The surface this nanobody covers is a patch of beta strands and adjoining loops, where exposed hydrophobic side chains sit among acidic and other polar ones. It belongs to a gamma-glutamylcyclotransferase AIG2-like domain-containing protein from Candidatus Roizmanbacteria, and the sequence used may be just one domain of that protein.

Target: MIQYSMDPALKKVVFTFGTLYEPRITKALLGELPEYFDAELVGFSIYRGGPDQLPDKVKQDIIAHRGSLGGLTYHFAKPDDSENVITGRAWMITDLQEKILDAWERYPAWYQKQDVEVQDKQGHLKKAFVYTQDGDGDLVDLAVFERVPGGVQEYISEAKRVREDVLNHI

Starting nanobody: QVQLVESGGGLVQPGGSLRLSCAASRSLSDIIYVGWYRQAPGKERESVASHTRSRDPLYADSVKGRFTISRDNAKNTVYLQMNSLKPEDTAVYYCTTLARGSASYSWGQGTQVTVSS

The two are predicted to dock like this:
Amino acid sequence: MIQYSMDPALKKVVFTFGTLYEPRITKALLGELPEYFDAELVGFSIYRGGPDQLPDKVKQDIIAHRGSLGGLTYHFAKPDDSENVITGRAWMITDLQEKILDAWERYPAWYQKQDVEVQDKQGHLKKAFVYTQDGDGDLVDLAVFERVPGGVQEYISEAKRVREDVLNHI
Amino acid sequence: QVQLVESGGGLVQPGGSLRLSCAASRSLSDIIYVGWYRQAPGKERESVASHTRSRDPLYADSVKGRFTISRDNAKNTVYLQMNSLKPEDTAVYYCTTLARGSASYSWGQGTQVTVSS
Repeated sequence: MIQYSMDPALKKVVFTFGTLYEPRITKALLGELPEYFDAELVGFSIYRGGPDQLPDKVKQDIIAHRGSLGGLTYHFAKPDDSENVITGRAWMITDLQEKILDAWERYPAWYQKQDVEVQDKQGHLKKAFVYTQDGDGDLVDLAVFERVPGGVQEYISEAKRVREDVLNHI
Repeated sequence: QVQLVESGGGLVQPGGSLRLSCAASRSLSDIIYVGWYRQAPGKERESVASHTRSRDPLYADSVKGRFTISRDNAKNTVYLQMNSLKPEDTAVYYCTTLARGSASYSWGQGTQVTVSS
């Protein structure tokens, strides 16, 4: 029996709720679809940010790629005083997959990591991390939150590019 | 940040009942999640019952129909009513909560439940 059970203590768990909730994008980014479970992150809300909070290097990279910052928005999770619950997926990932995710999220220049506990369908609290920001943004109404704005295919193409870049620089 | 004290454990025969209490140091109106966990010797800690505000309670399959989570806001206390107890329910039972605005869960010290004839 091949044991993918690489010791569970060696795998990290990442909680995703936006574009990486979508398995087609996550698979394109990580090369294979990790084991996952549906999960909820209690006590966090989703915020929307715009260009004003971007670090200068991130601004420059986006302008070089897209030509401008016009219309740019992005989402991030942050703990707050609400009773919100973010629904998402918890993915069991390897160290290499975490490096690829770090590149995707531009960690640590833009997004940060926060250790959290997520609740699975059986009510168990499981240790995970989530990419967050501590910046300002507009609170998103979870009832109308769109996980993959603009369509899946554009993100698949970008995911493959990011993955190749990481693998070529190891 | 939230202090939790469990009580109500003890020795009980199979088929018996116990009610566990979890006294919180903050108003339950500030608490968005409550949960009961248990840990038997040599086993991992497992969820028994939990309740996120504005949702139905969740129960482990092994306790559904026998255990009930509830709360009394006037006493700042969360309860676990345990009926039809079995030897496999023997464990230390822990209360956990998540307060509004916190990213970290608080845990009590645990109370021993022993089901034995």

The structures here are models, and every effect on binding is a computed estimate that no experiment has checked. Residues are numbered sequentially along each chain, not by an antibody scheme. Each variant is compared with the parent, the best design up to that point, and its replacements are kept only if it scores above that parent.

What happens when the nanobody takes T52K and Y105I together? Thr52 in CDR2 only grazes the target's Val42 and Val85, while Tyr105 in CDR3 packs against Glu117 and Leu125. Predicted affinity is lower, and the variant has no reliable binding pose. A charge beside the valines or the missing aromatic ring could be responsible.

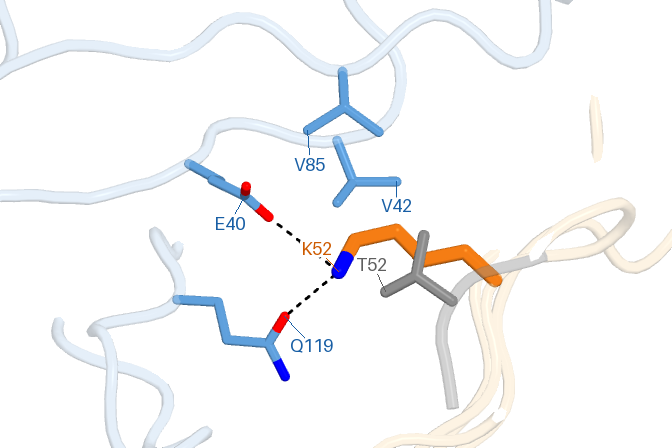
T52K near Glu40, Val42, Val85 and Gln119, with the old side chain in gray, the new one in orange and target residues in blue. Each close-up shows one of several predicted models, with close polar atoms joined by dashes; the text goes by what most predictions agree on, which may be fewer bonds.

How does G101L fare in CDR3, where the backbone of Gly101 hydrogen-bonds to that of the target's Asp80? It is predicted to weaken binding. The leucine rests against Asp80 and Asp81, but the backbone bond is gone, and a hydrophobic side chain is probably poor compensation beside acidic residues.

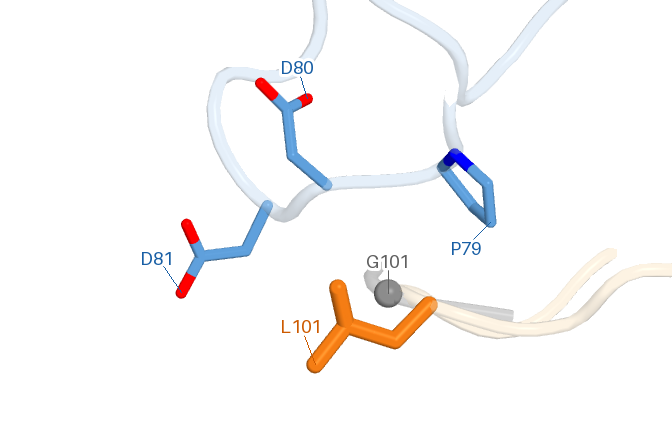
G101L beside the target's Pro79, Asp80 and Asp81.

What does T52P do to the threonine's faint contact with the target's Val42 and Val85? This variant is predicted to bind better and becomes the parent. Pro52 packs against Val42, and hydrogen bonds appear from the nanobody's Tyr33 to Gln119 and from its Ser54 to the backbone of Glu83. Proline's nonpolar ring suits a valine neighbor, and its rigidity may also help position CDR2.

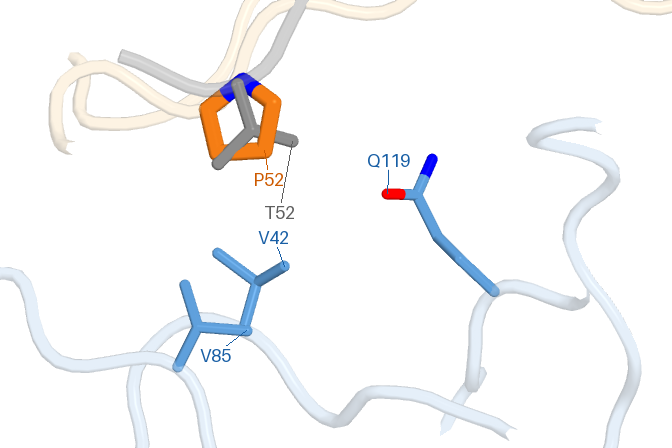
T52P with Val42, Val85 and Gln119 of the target.

Next door, Arg53 lies against the target's Glu83 and forms a salt bridge with it, so what comes of R53T? Predicted affinity is essentially unchanged, and the parent keeps its arginine. Threonine hydrogen-bonds to the same glutamate, suggesting that a neutral polar partner is enough here.

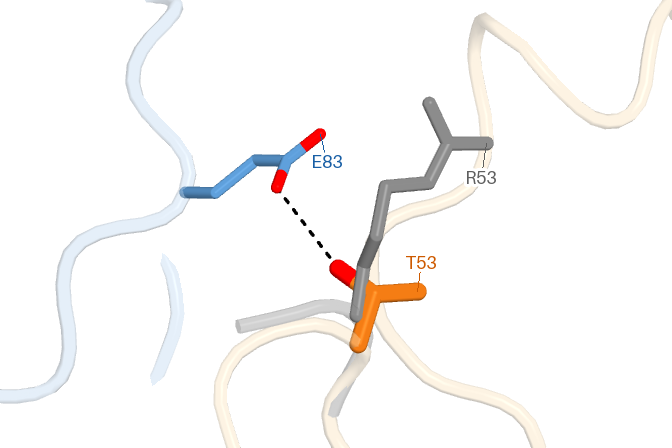
R53T and the target's Glu83.

What is the effect of S50R, which replaces a CDR2 serine that hydrogen-bonds to the target's Gln119? The variant scores below the parent. Arg50 forms a salt bridge with Glu40 and packs against Gln119, but the whole nanobody shifts. Its Ile32 moves from Val42 to Asp81, its Tyr33 leaves Gln119 for Val42, and its Tyr37 takes up a hydrogen bond to Gln119. The salt bridge apparently does not repay the rearrangement.

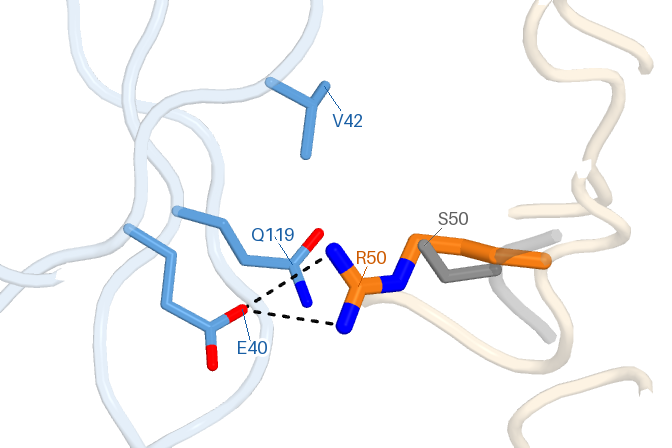
S50R near the target's Glu40, Val42 and Gln119, with the old binder laid onto the new pose.

How do I32V and L58N work out as a pair? Ile32 in CDR1 sits against the target's Val42 and Glu83, and Leu58 in CDR2 against Gln122. The variant is predicted to bind much more weakly, and modeling cannot place it with confidence. Both replacements remove nonpolar surface, a plausible cost, though their shares cannot be separated.

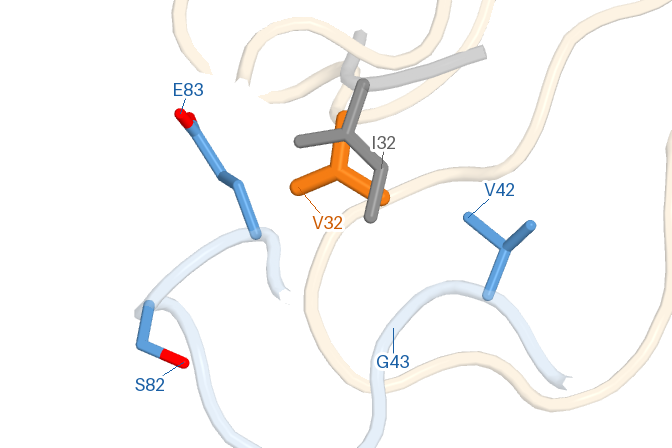
I32V among the target's Val42, Gly43, Ser82 and Glu83.

What about S50Y with Y105V, changing the serine bonded to the target's Gln119 and the tyrosine lying on Glu117 and Leu125? Predicted affinity is far lower, with no dependable pose to inspect. Tyrosine may be too bulky at position 50, valine may cover too little at 105, or both.

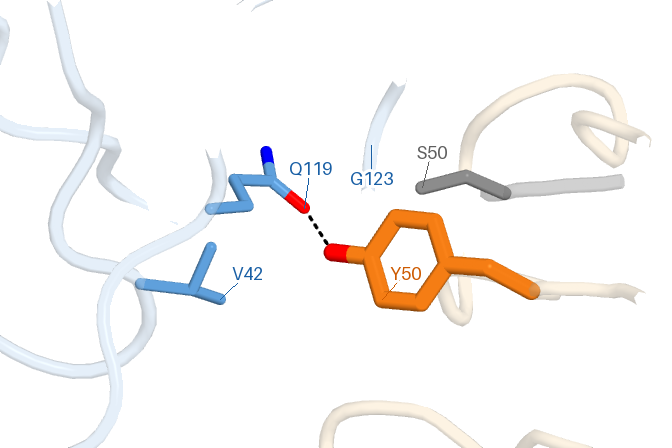
S50Y with the target's Val42, Gln119 and Gly123.

What does L58P do by itself, in place of the leucine that leans on the target's Gln122? It scores far below the parent and yields no convincing complex. Leucine's packing may matter, although proline also removes a backbone hydrogen-bond donor and could distort this end of CDR2.

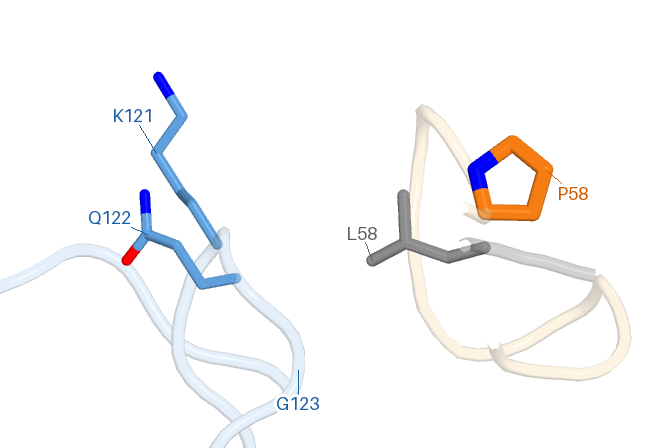
L58P next to the target's Lys121, Gln122 and Gly123.

Neither Thr96 nor Ser104 in CDR3 has a steady contact with the target, so what follows from T96V plus S104E? The pair is predicted to strengthen binding, and both replacements pass into the parent. Val96 just brushes the target's Leu125, Glu104 finds no lasting partner, and the nanobody's Trp107 stops packing on Leu125. These contacts do not explain the gain, and neither replacement can be credited alone.

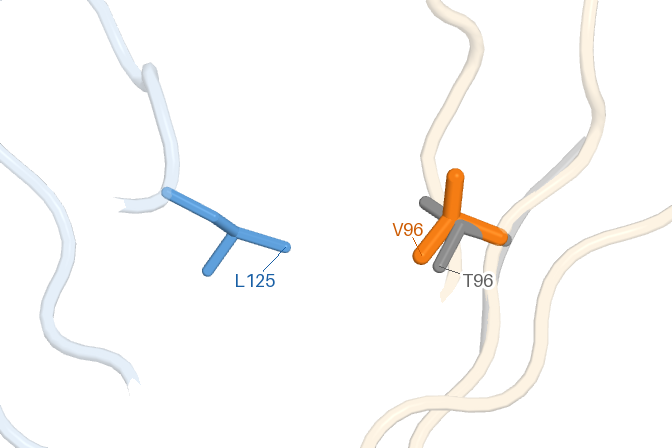
T96V and the target's Leu125.

In CDR1, Tyr33 both packs against the target's Gln119 and hydrogen-bonds to it; how does Y33L compare? The variant is predicted to bind far worse, and its placement is uncertain. Leucine is shorter and has no hydroxyl, so it probably cannot maintain the link to the glutamine.

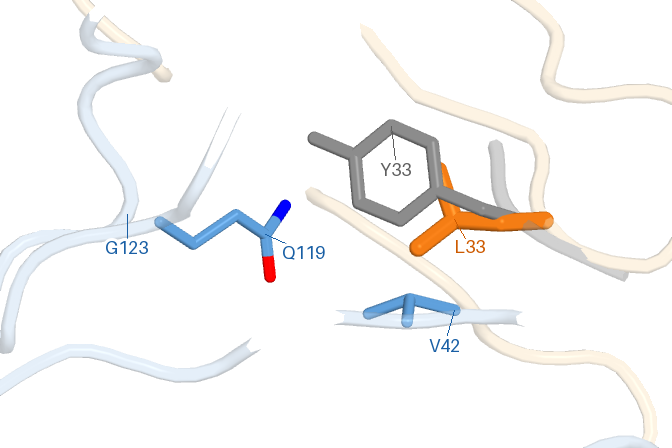
Y33L near the target's Val42, Gln119 and Gly123.

And S50G, which removes the side chain of the serine bonded to the target's Gln119? Predicted affinity is again much lower, and no trustworthy pose emerges. Glycine cannot make that hydrogen bond and may loosen the backbone. Together with the arginine result, this suggests that the position calls for something small and polar.

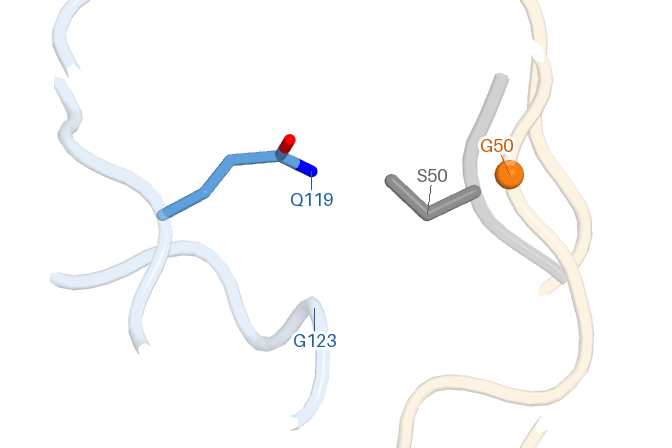
S50G with the target's Gln119 and Gly123, the variant laid onto the earlier design's pose.

What does R100H change in CDR3? In the parent, Arg100 packs against the target's Asp81 and Glu83, hydrogen-bonding to the backbone of the former and forming a salt bridge with the latter. The variant is predicted to bind more weakly. Histidine keeps the Asp81 contacts but loses Glu83, as does the nanobody's Ile32, and the framework's Ser47 loses its hydrogen bond to the backbone of Gly123. A shorter, mostly neutral side chain seems unable to span this acidic loop.

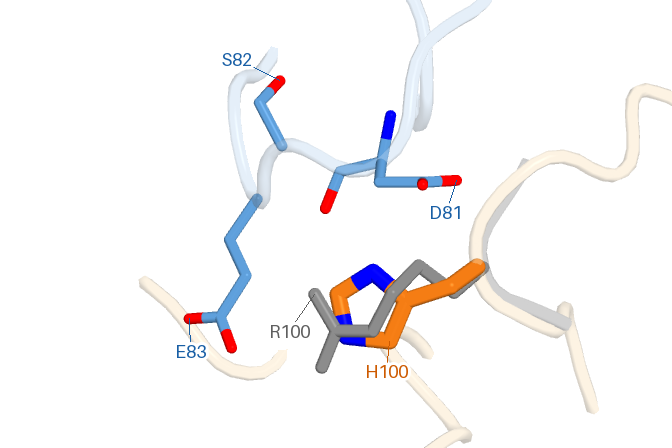
R100H alongside the target's Asp81, Ser82 and Glu83.

Where does combining S54G and Y105L lead? Ser54 in CDR2 hydrogen-bonds to the backbone of the target's Glu83, and Tyr105 covers Glu117 and Leu125. This variant scores well below the parent, without a settled pose. It gives up both a hydroxyl and a flat aromatic face, and either loss might matter.

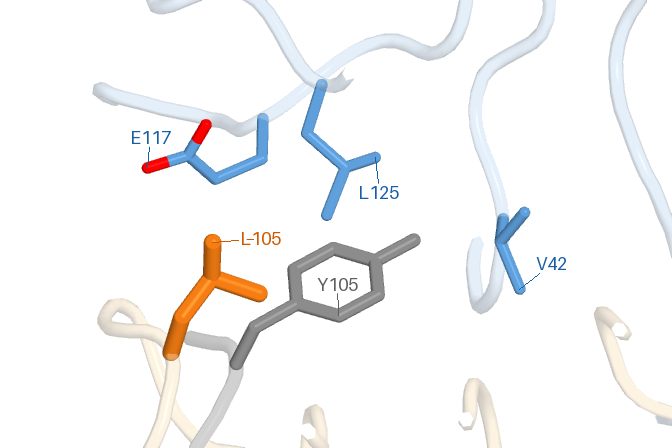
Y105L with the target's Val42, Glu117 and Leu125.

How does the interface respond to A103V, at a CDR3 alanine that touches the target's Phe44? The variant is predicted to bind more tightly and takes over as the parent. Valine holds on to Phe44 and also reaches Pro79 and Gln114. Its extra methyl groups likely fill space that alanine leaves open on this partly hydrophobic patch.

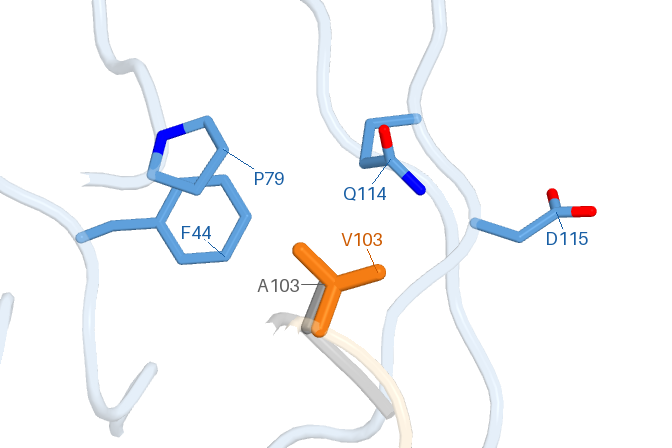
A103V amid the target's Phe44, Pro79, Gln114 and Asp115.

What does Y33L do in this new parent, where Tyr33 still packs against and hydrogen-bonds to the target's Gln119? Predicted affinity is far lower here too, though this time there is a pose to examine. Leu33 lies against Val42 and no longer engages Gln119. The nanobody also loses the packing of Tyr37 on His124, Pro52 on Val42 and Val103 on Gln114, which suggests that the tyrosine helps seat the wider interface.

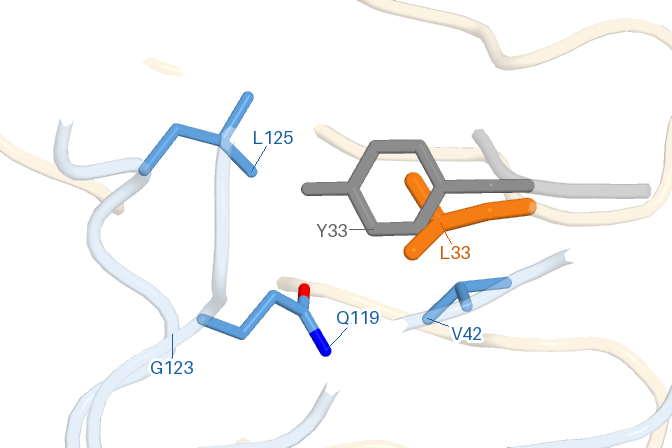
Y33L with the target's Val42, Gln119, Gly123 and Leu125.

What results from I32P and L58E, replacing the isoleucine on the target's Val42 and Glu83 and the leucine on Gln122? The combination is predicted to weaken binding greatly, and no clear docking arrangement is found. Proline could reshape CDR1, while glutamate puts a charge where leucine offered nonpolar packing. Since L58P alone also scores poorly, losing the leucine is a possible common cause.

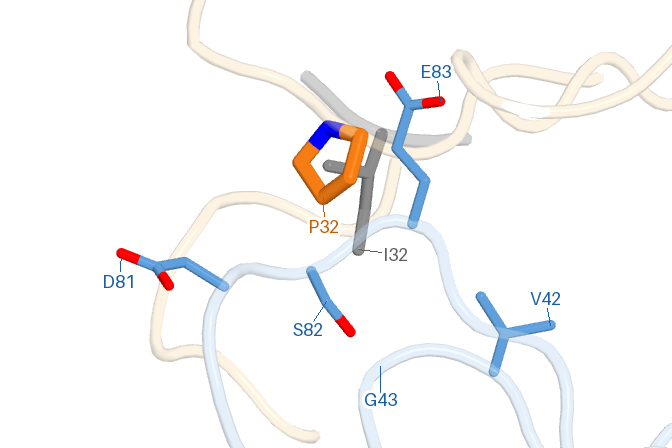
I32P near the target's Val42, Gly43, Asp81, Ser82 and Glu83.

How does S54G fare alongside Y105W, given the serine's bond to the backbone of the target's Glu83 and the tyrosine's packing on Glu117 and Leu125? The variant is predicted to bind much worse. Tryptophan preserves the tyrosine's contacts, but Gly54 has no steady hold on the target, and the nanobody's Ile32 and Arg55 lose their packing on Glu83 and Val85, respectively. That pattern points toward the glycine, although neither replacement is tried alone.

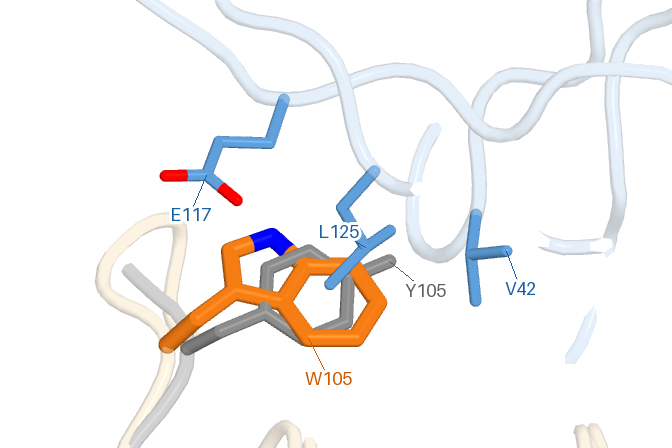
Y105W against the target's Val42, Glu117 and Leu125.

The best design overall is the A103V variant, which also carries T52P, T96V and S104E. Its interface is modeled with confidence, and its predicted affinity is far higher than that of the starting nanobody.

Final nanobody: QVQLVESGGGLVQPGGSLRLSCAASRSLSDIIYVGWYRQAPGKERESVASHPRSRDPLYADSVKGRFTISRDNAKNTVYLQMNSLKPEDTAVYYCVTLARGSVEYSWGQGTQVTVSS

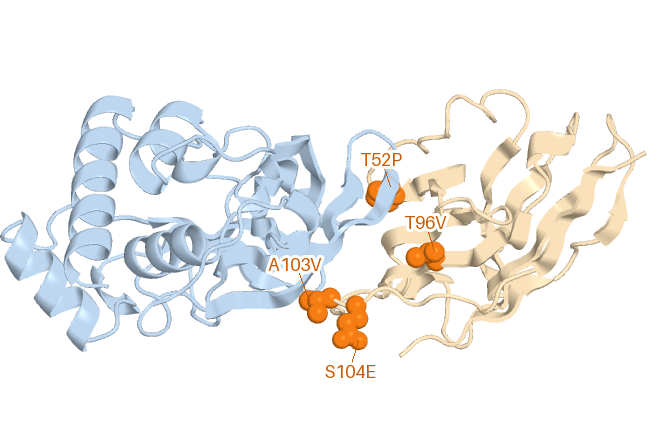
The whole final complex, with the target in pale blue, the binder in pale orange and the side chains that differ from the start as orange spheres.

For this target, the predictions favor compact nonpolar side chains on the exposed strands: the binder's Pro52 joining Ile32 and Leu98 on the target's Val42, and Val103 against Phe44, Pro79 and Gln114. The target's Gln119 is best served by a tyrosine at binder position 33 and a serine at 50. Along the acidic loop, the models prefer Gly101 for its backbone bond in the starting design and a long, positive Arg100 reaching Asp81 and Glu83, while position 53 accepts either arginine or threonine.

The binder's Leu58 on Gln122 looks worth keeping. So do Ser54 at the Glu83 backbone and Tyr105 on Glu117 and Leu125, though these, like Ile32, are changed only in pairs. Val96 and Glu104 are favored together, for reasons that remain unclear. The binder's Arg55 salt bridge to Glu40 and the hydrogen bonds from framework residues Tyr37 and Ser47 to the stretch from Gly123 to Leu125 also support the modeled interface, but no variant replaces those residues.

The predictions argue against leucine at binder positions 33 and 101, proline at 58, histidine at 100, and either glycine or a bulky side chain at 50. New contacts tend to be favored when they add to the existing hydrogen bonds and packing, and disfavored when they displace them.